Substitutions in an antibody Fv modelled against a PilZ domain protein

The binder covers a patch of strands and the loop that joins two of them, where exposed hydrophobic side chains lie among charged ones. The target is a PilZ domain protein from Pseudooctadecabacter, possibly one domain of a longer chain. All structures and outcomes described here are computed, and none is measured.

Target sequence: MSGRAPRFPANFDVVLRKGPEMYPSTICNISVGGACLIGVDDFSKGETMTVDYAFGQTRATVTWKTGKMAGVKFDDKLSDSGLQFIRASQSYAS

Starting Fv: VH: QVQLQQSGAELVRPGTSVKISCKASGYNFELKNTGWVKQRPGHGLEWIGDILPAIDRTNYNEKFKGKATLTADTSSSTAYMQLSSLTSEDSAVYFCATVLNGKYYWGQGTTLTVSS VL: DIQMTQSSSSFSVSLGDRTTITCKASEDISKNLAWFQQKPGNAPRLLISGASILQTGVPSRFSGSGSGKDYTLSITSLQTEDVATYYCQQFYNTPFTFGGGTKLEIK

This is the structural model for those sequences.
Amino acid sequence: MSGRAPRFPANFDVVLRKGPEMYPSTICNISVGGACLIGVDDFSKGETMTVDYAFGQTRATVTWKTGKMAGVKFDDKLSDSGLQFIRASQSYAS
Amino acid sequence: QVQLQQSGAELVRPGTSVKISCKASGYNFELKNTGWVKQRPGHGLEWIGDILPAIDRTNYNEKFKGKATLTADTSSSTAYMQLSSLTSEDSAVYFCATVLNGKYYWGQGTTLTVSS
Amino acid sequence: DIQMTQSSSSFSVSLGDRTTITCKASEDISKNLAWFQQKPGNAPRLLISGASILQTGVPSRFSGSGSGKDYTLSITSLQTEDVATYYCQQFYNTPFTFGGGTKLEIK
């Protein structure tokens, strides 16, 4: 049966790109395969974006959206070290 | 009405620096990123980078790191690009641009001529 | 960096004819492509976003298509005001690279 990679709590500020437009956002949970994002009013289900997480960027697709939150699936899985960095990091400005 | 107004043409000597301005009006400048593009005759268009003032985020094409410095002044709604250590290869038209809900708005361009 | 190639640097085309301009990316850009028109002395003008989404105020004789690495801009029934240089630009990953441009002329 299909299993999903574990999801972990996070508080990590990122920039989302829709084409050339930048949108500040925050990761509220994370796995190697996806994330939950806050501040995604400008994105709809099925839209693609670039998630820029400071040490890299990846393409993602909105899989669900509820209120001010959205789930995204990454095109390429994060490395384990990238996942641990996001998990350990906190944005005190957010 | 959305408008980007760039500073005038510059004629400068090699080895100097220049700062090009891009004044925005008609939208919330602080919350929207401003991009910069170089156009040399016969060399097409090159994306230099962009800046989002609200979070002081800059992104550079690696080719222009050390050459271009992007800044913004939210009180005057003005983006700036400084070009340093100028050579003849920096002679070009430079554009600023922004995208608002999928629509592109361009400055009129600033011609830079680097001449000895 | 993602390389964007427009294989033709210029075309001469008769009024009223159909023409196509091609743009090839060095990797799959998943329709993250825009087409711009630029006339001498002016800034570029957006025609097509998302590979195929026609922008408001752009004549319906313009259309875009493609996926993966291969994209086209089509102009049916060419008009005199369509004389310009046409650029593609990818927005898949930074740096957001442009094609070399295709200059369209009337024969």

Numbering is sequential along each chain. Binder residues carry VH or VL, and all others belong to the target. In the starting model, CDR-H1, CDR-H3 and CDR-L3 gather around the stretch from Gly19 to Met22. CDR-H2 lies over Val15, Met22 and Pro24 and forms salt bridges with Arg17 and Asp52, while CDR-L3 also reaches Gln57 and Arg59. Each candidate is made from, and compared with, the best design so far, called the incumbent.

The first candidate is VH N101I + VL T94A. The backbone of VH Asn101 hydrogen-bonds to Glu21, and VL Thr94 hydrogen-bonds to Gln57. The pair is computed to be strongly unfavorable, and no reliable complex emerges. A branched isoleucine may distort CDR-H3, and alanine lacks threonine's hydroxyl, but their effects cannot be separated.

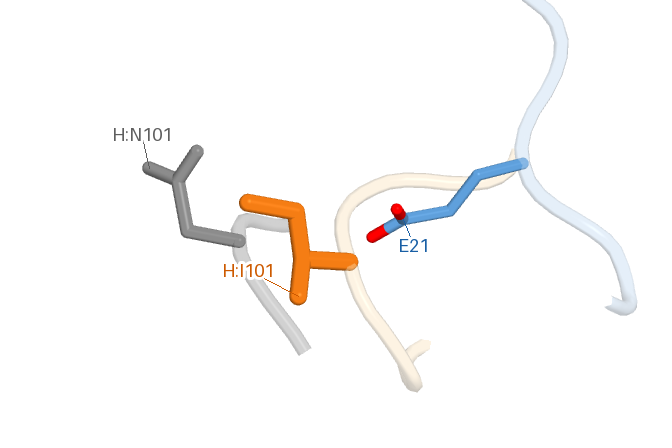
VH N101I beside Glu21, with the old side chain gray, the new one orange and target residues blue. Throughout, dashed lines are the polar contacts of just the one model drawn; only those that persist from model to model count as bonds in the text.

VH N33F + VL T94L replaces the same threonine along with VH Asn33, which hydrogen-bonds to the backbone of Pro20 and Met22 and rests against Met22. The calculation strongly disfavors this candidate and cannot place it with confidence. Phenylalanine is bulkier than asparagine and has no amide to offer the target backbone, a plausible but unisolated cause.

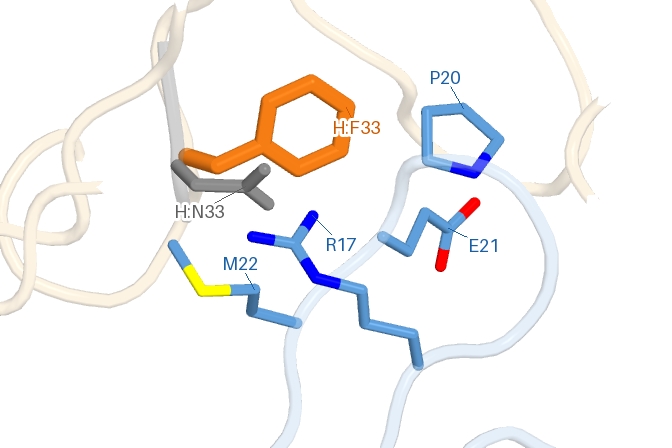
VH N33F, overlaid on the earlier pose, with Arg17, Pro20, Glu21 and Met22.

In VH Y104P + VL F96M, two aromatic residues change: VH Tyr104 lies against Pro20, and VL Phe96 against Arg17. The result is computed to be unfavorable, with an uncertain binding mode. Proline removes a broad packing surface and constrains the backbone, though the methionine may also contribute.

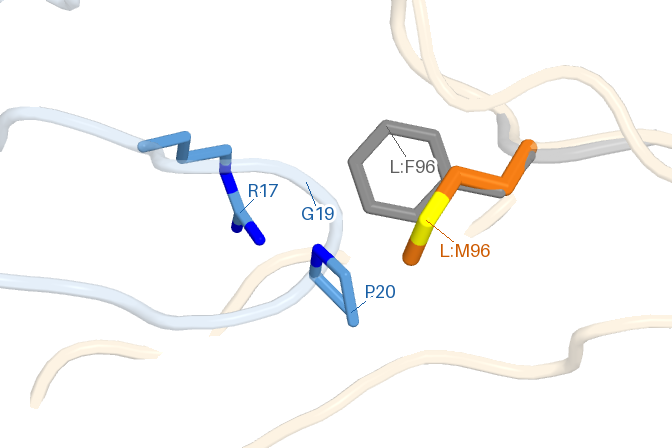
VL F96M, overlaid on the earlier pose, with Arg17, Gly19 and Pro20.

VH R57H + Y104M alters that tyrosine beside Pro20 together with VH Arg57, which contacts Val15 and forms the salt bridge with Asp52. This combination is strongly disfavored by the calculation. No dependable pose is available, but histidine, being shorter and mostly neutral, would be expected to weaken the bridge. Loss of the tyrosine ring could matter too.

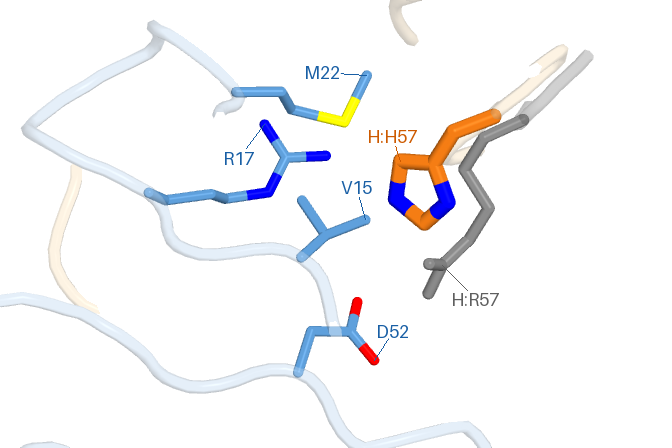
VH R57H, overlaid on the earlier pose, with Val15, Arg17, Met22 and Asp52.

The next candidate, VH N33I + N101Y, exchanges the asparagines that bond to the backbone of Pro20 and Met22 and to Glu21, respectively. It is computed to be highly unfavorable, and its docking is unresolved. Both positions hold compact polar residues near the target loop, where larger, more hydrophobic ones may fit poorly.

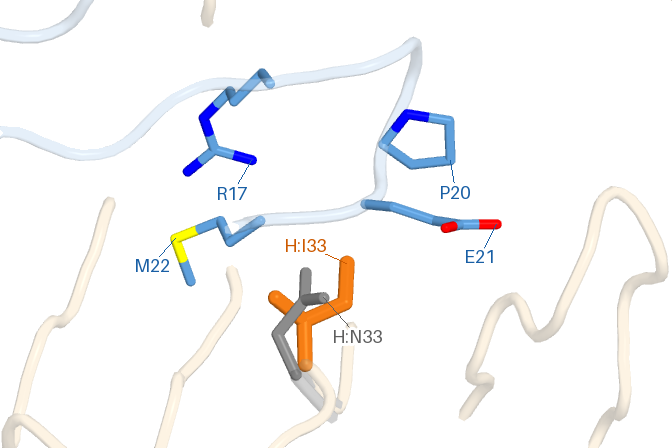
VH N33I, overlaid on the earlier pose, with Arg17, Pro20, Glu21 and Met22.

VH V99I + VL N93D makes two conservative substitutions. VH Val99 sits against Pro20 and Glu21, while VL Asn93 only grazes Thr50 and Gln57. The calculation disfavors the pair by a wide margin and yields no trustworthy arrangement. An extra carbon could crowd the loop, or the new charge could be unwelcome; the contacts do not settle which.

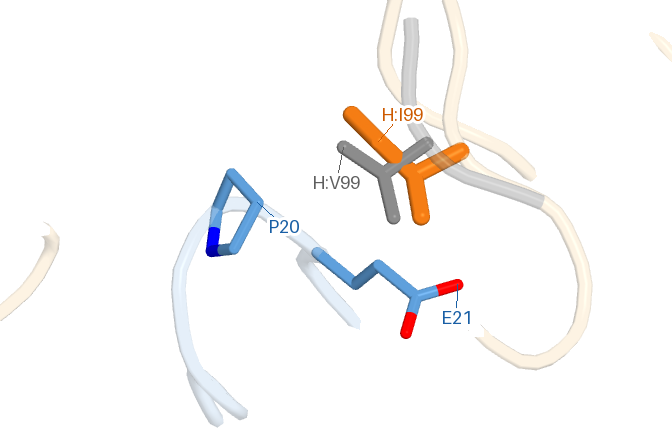
VH V99I beside Pro20 and Glu21.

VH I55V + VL T94L shortens VH Ile55, which rests on Pro24, and replaces the threonine bonded to Gln57. This candidate is computed to be favorable and becomes the incumbent. VH Val55 only brushes Val15 and Pro24, and VL Leu94 lightly meets Arg17. Elsewhere, VH Asp50 gains contact with Met22, while VL Asn93 and the backbone of VL Tyr92 form hydrogen bonds to Arg59. The gain may therefore come from a small reseating of the Fv, with neither substitution individually creditable. The Gln57 bond appears dispensable, which points to VH N33F as the likelier liability in the earlier pairing with VL T94L.

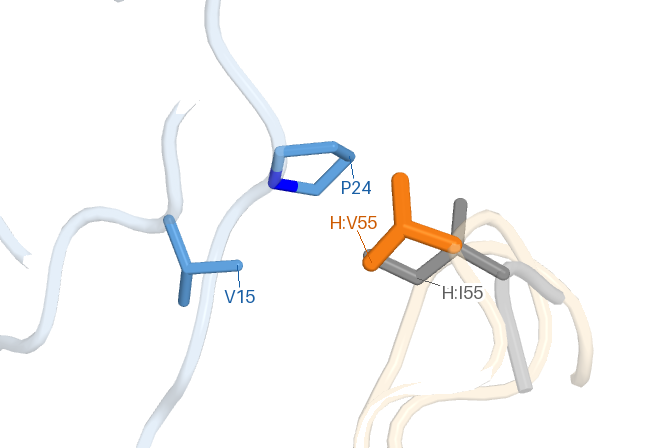
VH I55V beside Val15 and Pro24.

VL Y92R is tested alone, at a tyrosine that lies against Arg59 and bonds to it through the backbone. The substitution is strongly disfavored by the calculation, leaving no credible pose. An aromatic ring is a good partner for a guanidinium group, whereas a second arginine probably brings charge repulsion.

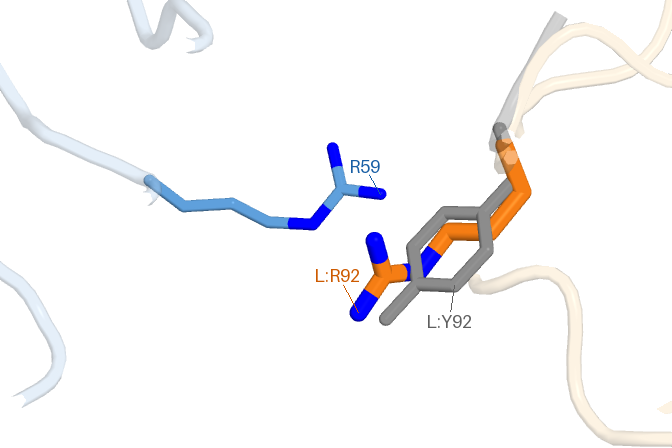
VL Y92R, overlaid on the earlier pose, with Arg59.

VH L52Y changes a leucine that contacts Val15, Met22 and Pro24. It is computed to be unfavorable. The tyrosine keeps those contacts, adds Tyr23 and hydrogen-bonds to the Met22 backbone, and VH Lys32 gains a salt bridge with Glu21. However, VH Asn33 loses its bond to the Met22 backbone, VH Asp50 leaves Met22, and VL Asn93 releases Arg59. The larger ring seems to buy local contacts at the expense of more useful ones across the interface.

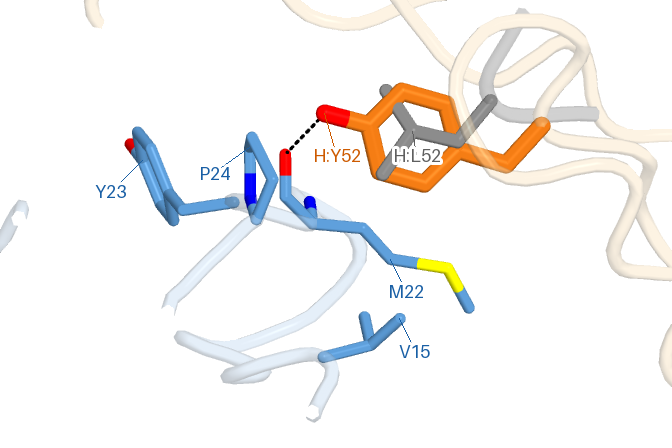
VH L52Y among Val15, Met22, Tyr23 and Pro24.

VH N59Q + V99F lengthens VH Asn59, in marginal contact with Arg17 and Met22, and replaces the valine against Pro20 and Glu21. The calculation strongly disfavors it and finds no settled complex. Crowding of the loop by phenylalanine would agree with the VH V99I candidate, although both involve a second substitution.

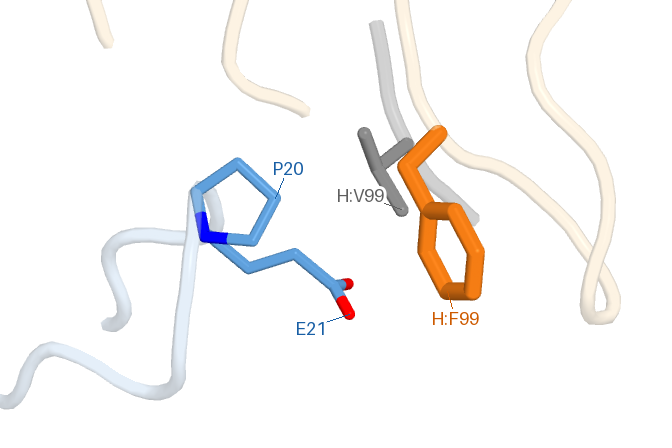
VH V99F, overlaid on the earlier pose, with Pro20 and Glu21.

VH K32I + A54L acts at the periphery, where VH Lys32 skims Tyr23 and Asp42 and VH Ala54 has no consistent target contact. The pair is computed to be very unfavorable, with no reliable placement. Such sparse contacts do not explain the outcome; lost charge complementarity or altered CDR shape are possibilities.

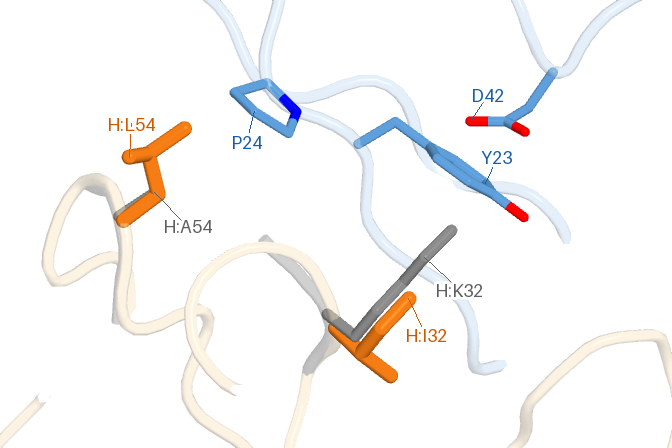
VH A54L and VH K32I near Tyr23, Pro24 and Asp42.

VH G102A adds a methyl group to a glycine that, in this incumbent, makes only slight contact with Glu21. The substitution is strongly disfavored by the calculation, and the pose becomes uncertain. CDR-H3 may need a backbone conformation accessible mainly to glycine, or there may be no room for a side chain.

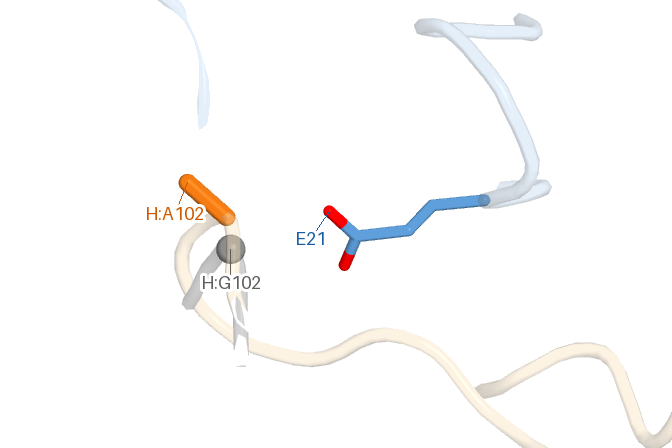
VH G102A, overlaid on the earlier pose, with Glu21.

VH R57K + VL F96L exchanges the arginine that meets Val15 and Asp52 and the phenylalanine against Arg17. The calculation favors this candidate, and both substitutions are carried forward. VH Lys57 retains the Val15 contact and the Asp52 salt bridge, as suits a long cationic side chain. VL Leu96 now lies against Pro20, and VL Leu94 settles against Arg17. The leucines may share this surface more effectively, but the contribution of each substitution is unresolved.

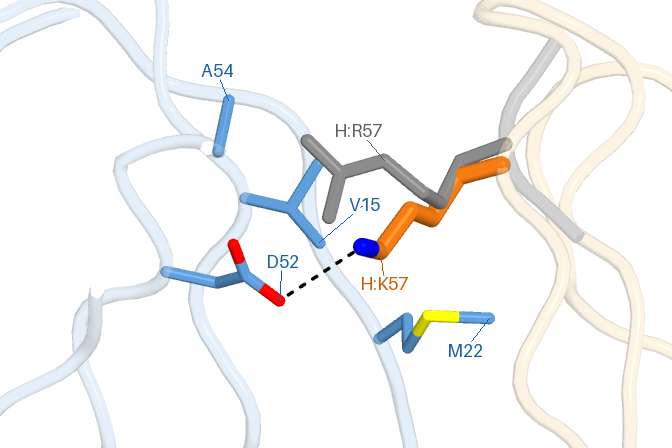
VH R57K with the target's Val15, Met22, Asp52 and Ala54.

VH N33F is next examined alone. The asparagine still bonds to the backbone of Pro20 and Met22, and contacts Glu21 and Met22. Its replacement is computed to be strongly unfavorable and gives no convincing complex. This isolates the cost and, in line with the VH N33I candidate, suggests that hydrophobic bulk cannot stand in for the amide's hydrogen bonds.

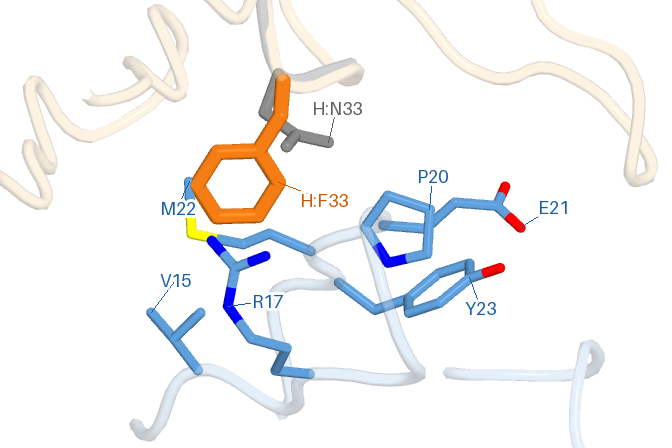
VH N33F, overlaid on the earlier pose, with Val15, Arg17 and Pro20 through Tyr23.

VH V99K places a lysine where valine contacts Pro20 and Glu21. The calculation disfavors it heavily, and no pose is well supported. Although Glu21 offers an opposite charge, the site probably suits a compact nonpolar residue, since all three larger replacements occur in disfavored candidates.

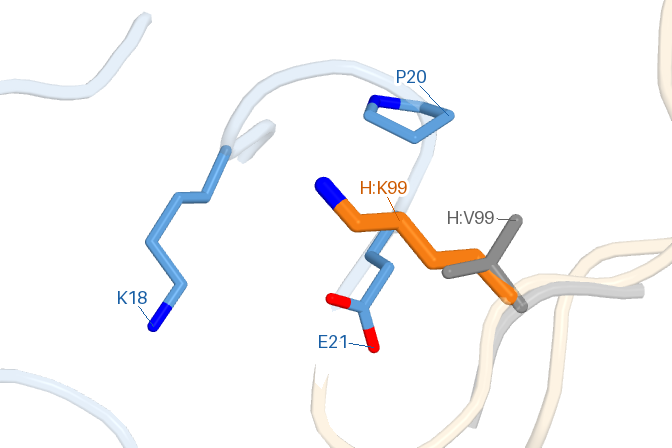
VH V99K, overlaid on the earlier pose, with Lys18, Pro20 and Glu21.

VH L52V + VL L96P replaces two leucines, now resting on Met22 and Pro20, respectively. The combination is computed to be highly unfavorable, without a dependable binding mode. Valine may fall short of Met22, and proline may reshape CDR-L3; either could be responsible.

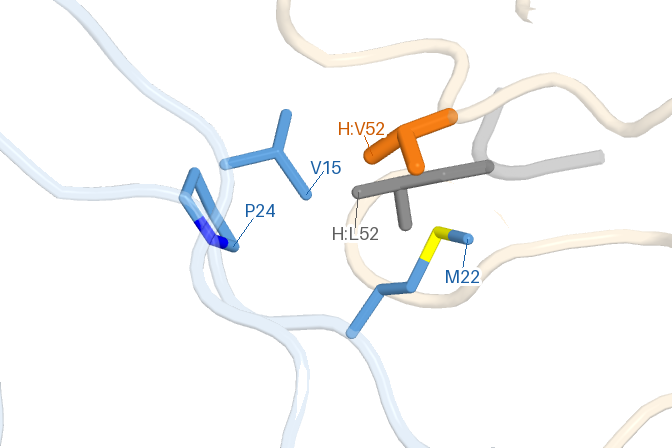
VH L52V near Val15, Met22 and Pro24.

VH G102Y + VL F91V changes the glycine, whose backbone now hydrogen-bonds to Glu21, and VL Phe91, which covers Gly19 and Pro20. This candidate is disfavored by the calculation. VL Val91 keeps both contacts, whereas VH Tyr102 loses the Glu21 bond and only grazes Lys18. Given the VH G102A result, losing glycine is the more likely cause.

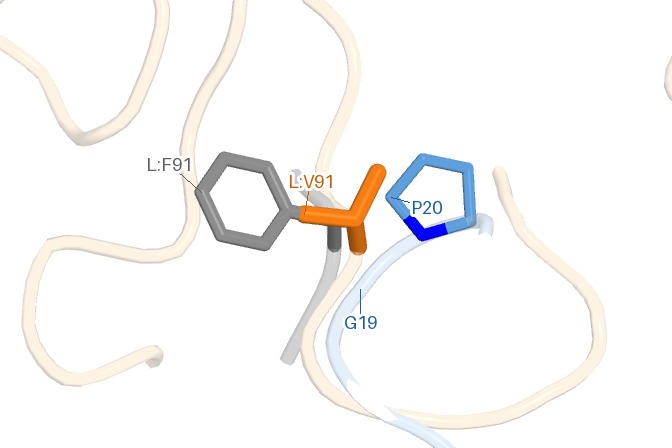
VL F91V beside Gly19 and Pro20.

VL F91D alone puts an aspartate in place of the ring over Gly19 and Pro20. It is computed to be favorable and becomes the incumbent. VL Asp91 maintains both contacts, as valine does, so an aromatic ring appears unnecessary. No new hydrogen bond or salt bridge appears at this residue, and the contacts leave the gain unexplained.

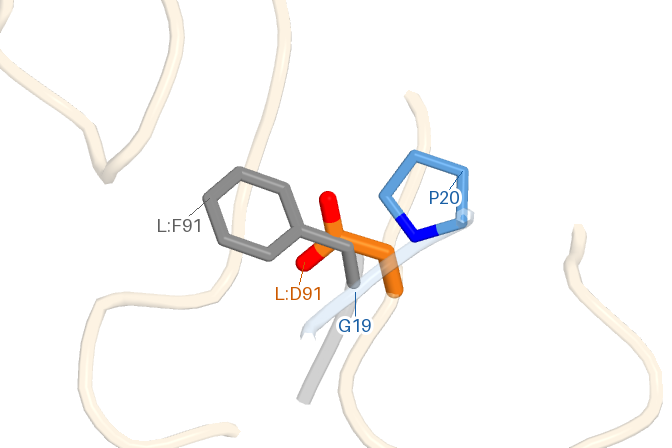
VL F91D beside Gly19 and Pro20.

The best design overall carries VH I55V + R57K and VL F91D + T94L + F96L. The calculation strongly favors it over the starting Fv and models its interface with confidence.

Final Fv: VH: QVQLQQSGAELVRPGTSVKISCKASGYNFELKNTGWVKQRPGHGLEWIGDILPAVDKTNYNEKFKGKATLTADTSSSTAYMQLSSLTSEDSAVYFCATVLNGKYYWGQGTTLTVSS VL: DIQMTQSSSSFSVSLGDRTTITCKASEDISKNLAWFQQKPGNAPRLLISGASILQTGVPSRFSGSGSGKDYTLSITSLQTEDVATYYCQQDYNLPLTFGGGTKLEIK

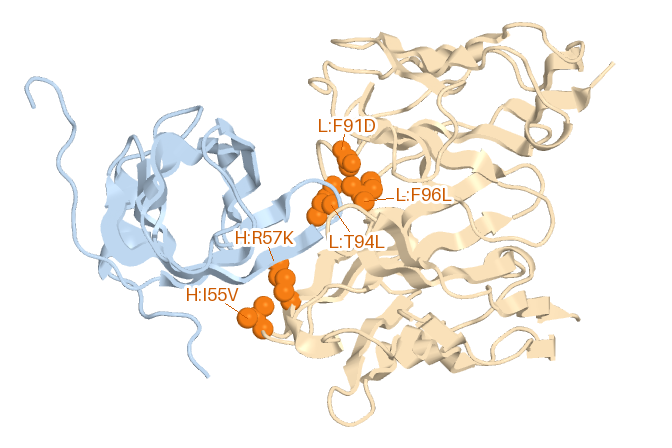
The final complex, with the target pale blue, the binder pale orange and side chains that differ from the start as orange spheres.

The predictions favor a close fit around Gly19 to Met22. VH Asn33 supplies a small amide for the target backbone, VH Val99 a compact nonpolar surface, and VH Gly102 a backbone bond to Glu21 with no side chain to accommodate. VH Asn101 and VH Tyr104 also engage this loop and appear worth keeping, though neither is varied alone. Beside Pro20, the favored residues are aspartate at VL 91 and leucine at VL 96.

On the strands, the models favor a medium aliphatic residue, VH Leu52, on Met22, and complementary charges, with VH Asp50 facing Arg17 and VH Lys57 facing Asp52. VL Leu94 adds packing against Arg17, while Arg59 is matched by the aromatic VL Tyr92 and the polar VL Asn93. The predictions argue against added bulk at VH 33, 52, 99 and 102, positive charge facing Arg59, and substitutions that gain local contacts while displacing the hydrogen bonds to the Met22 backbone and Arg59.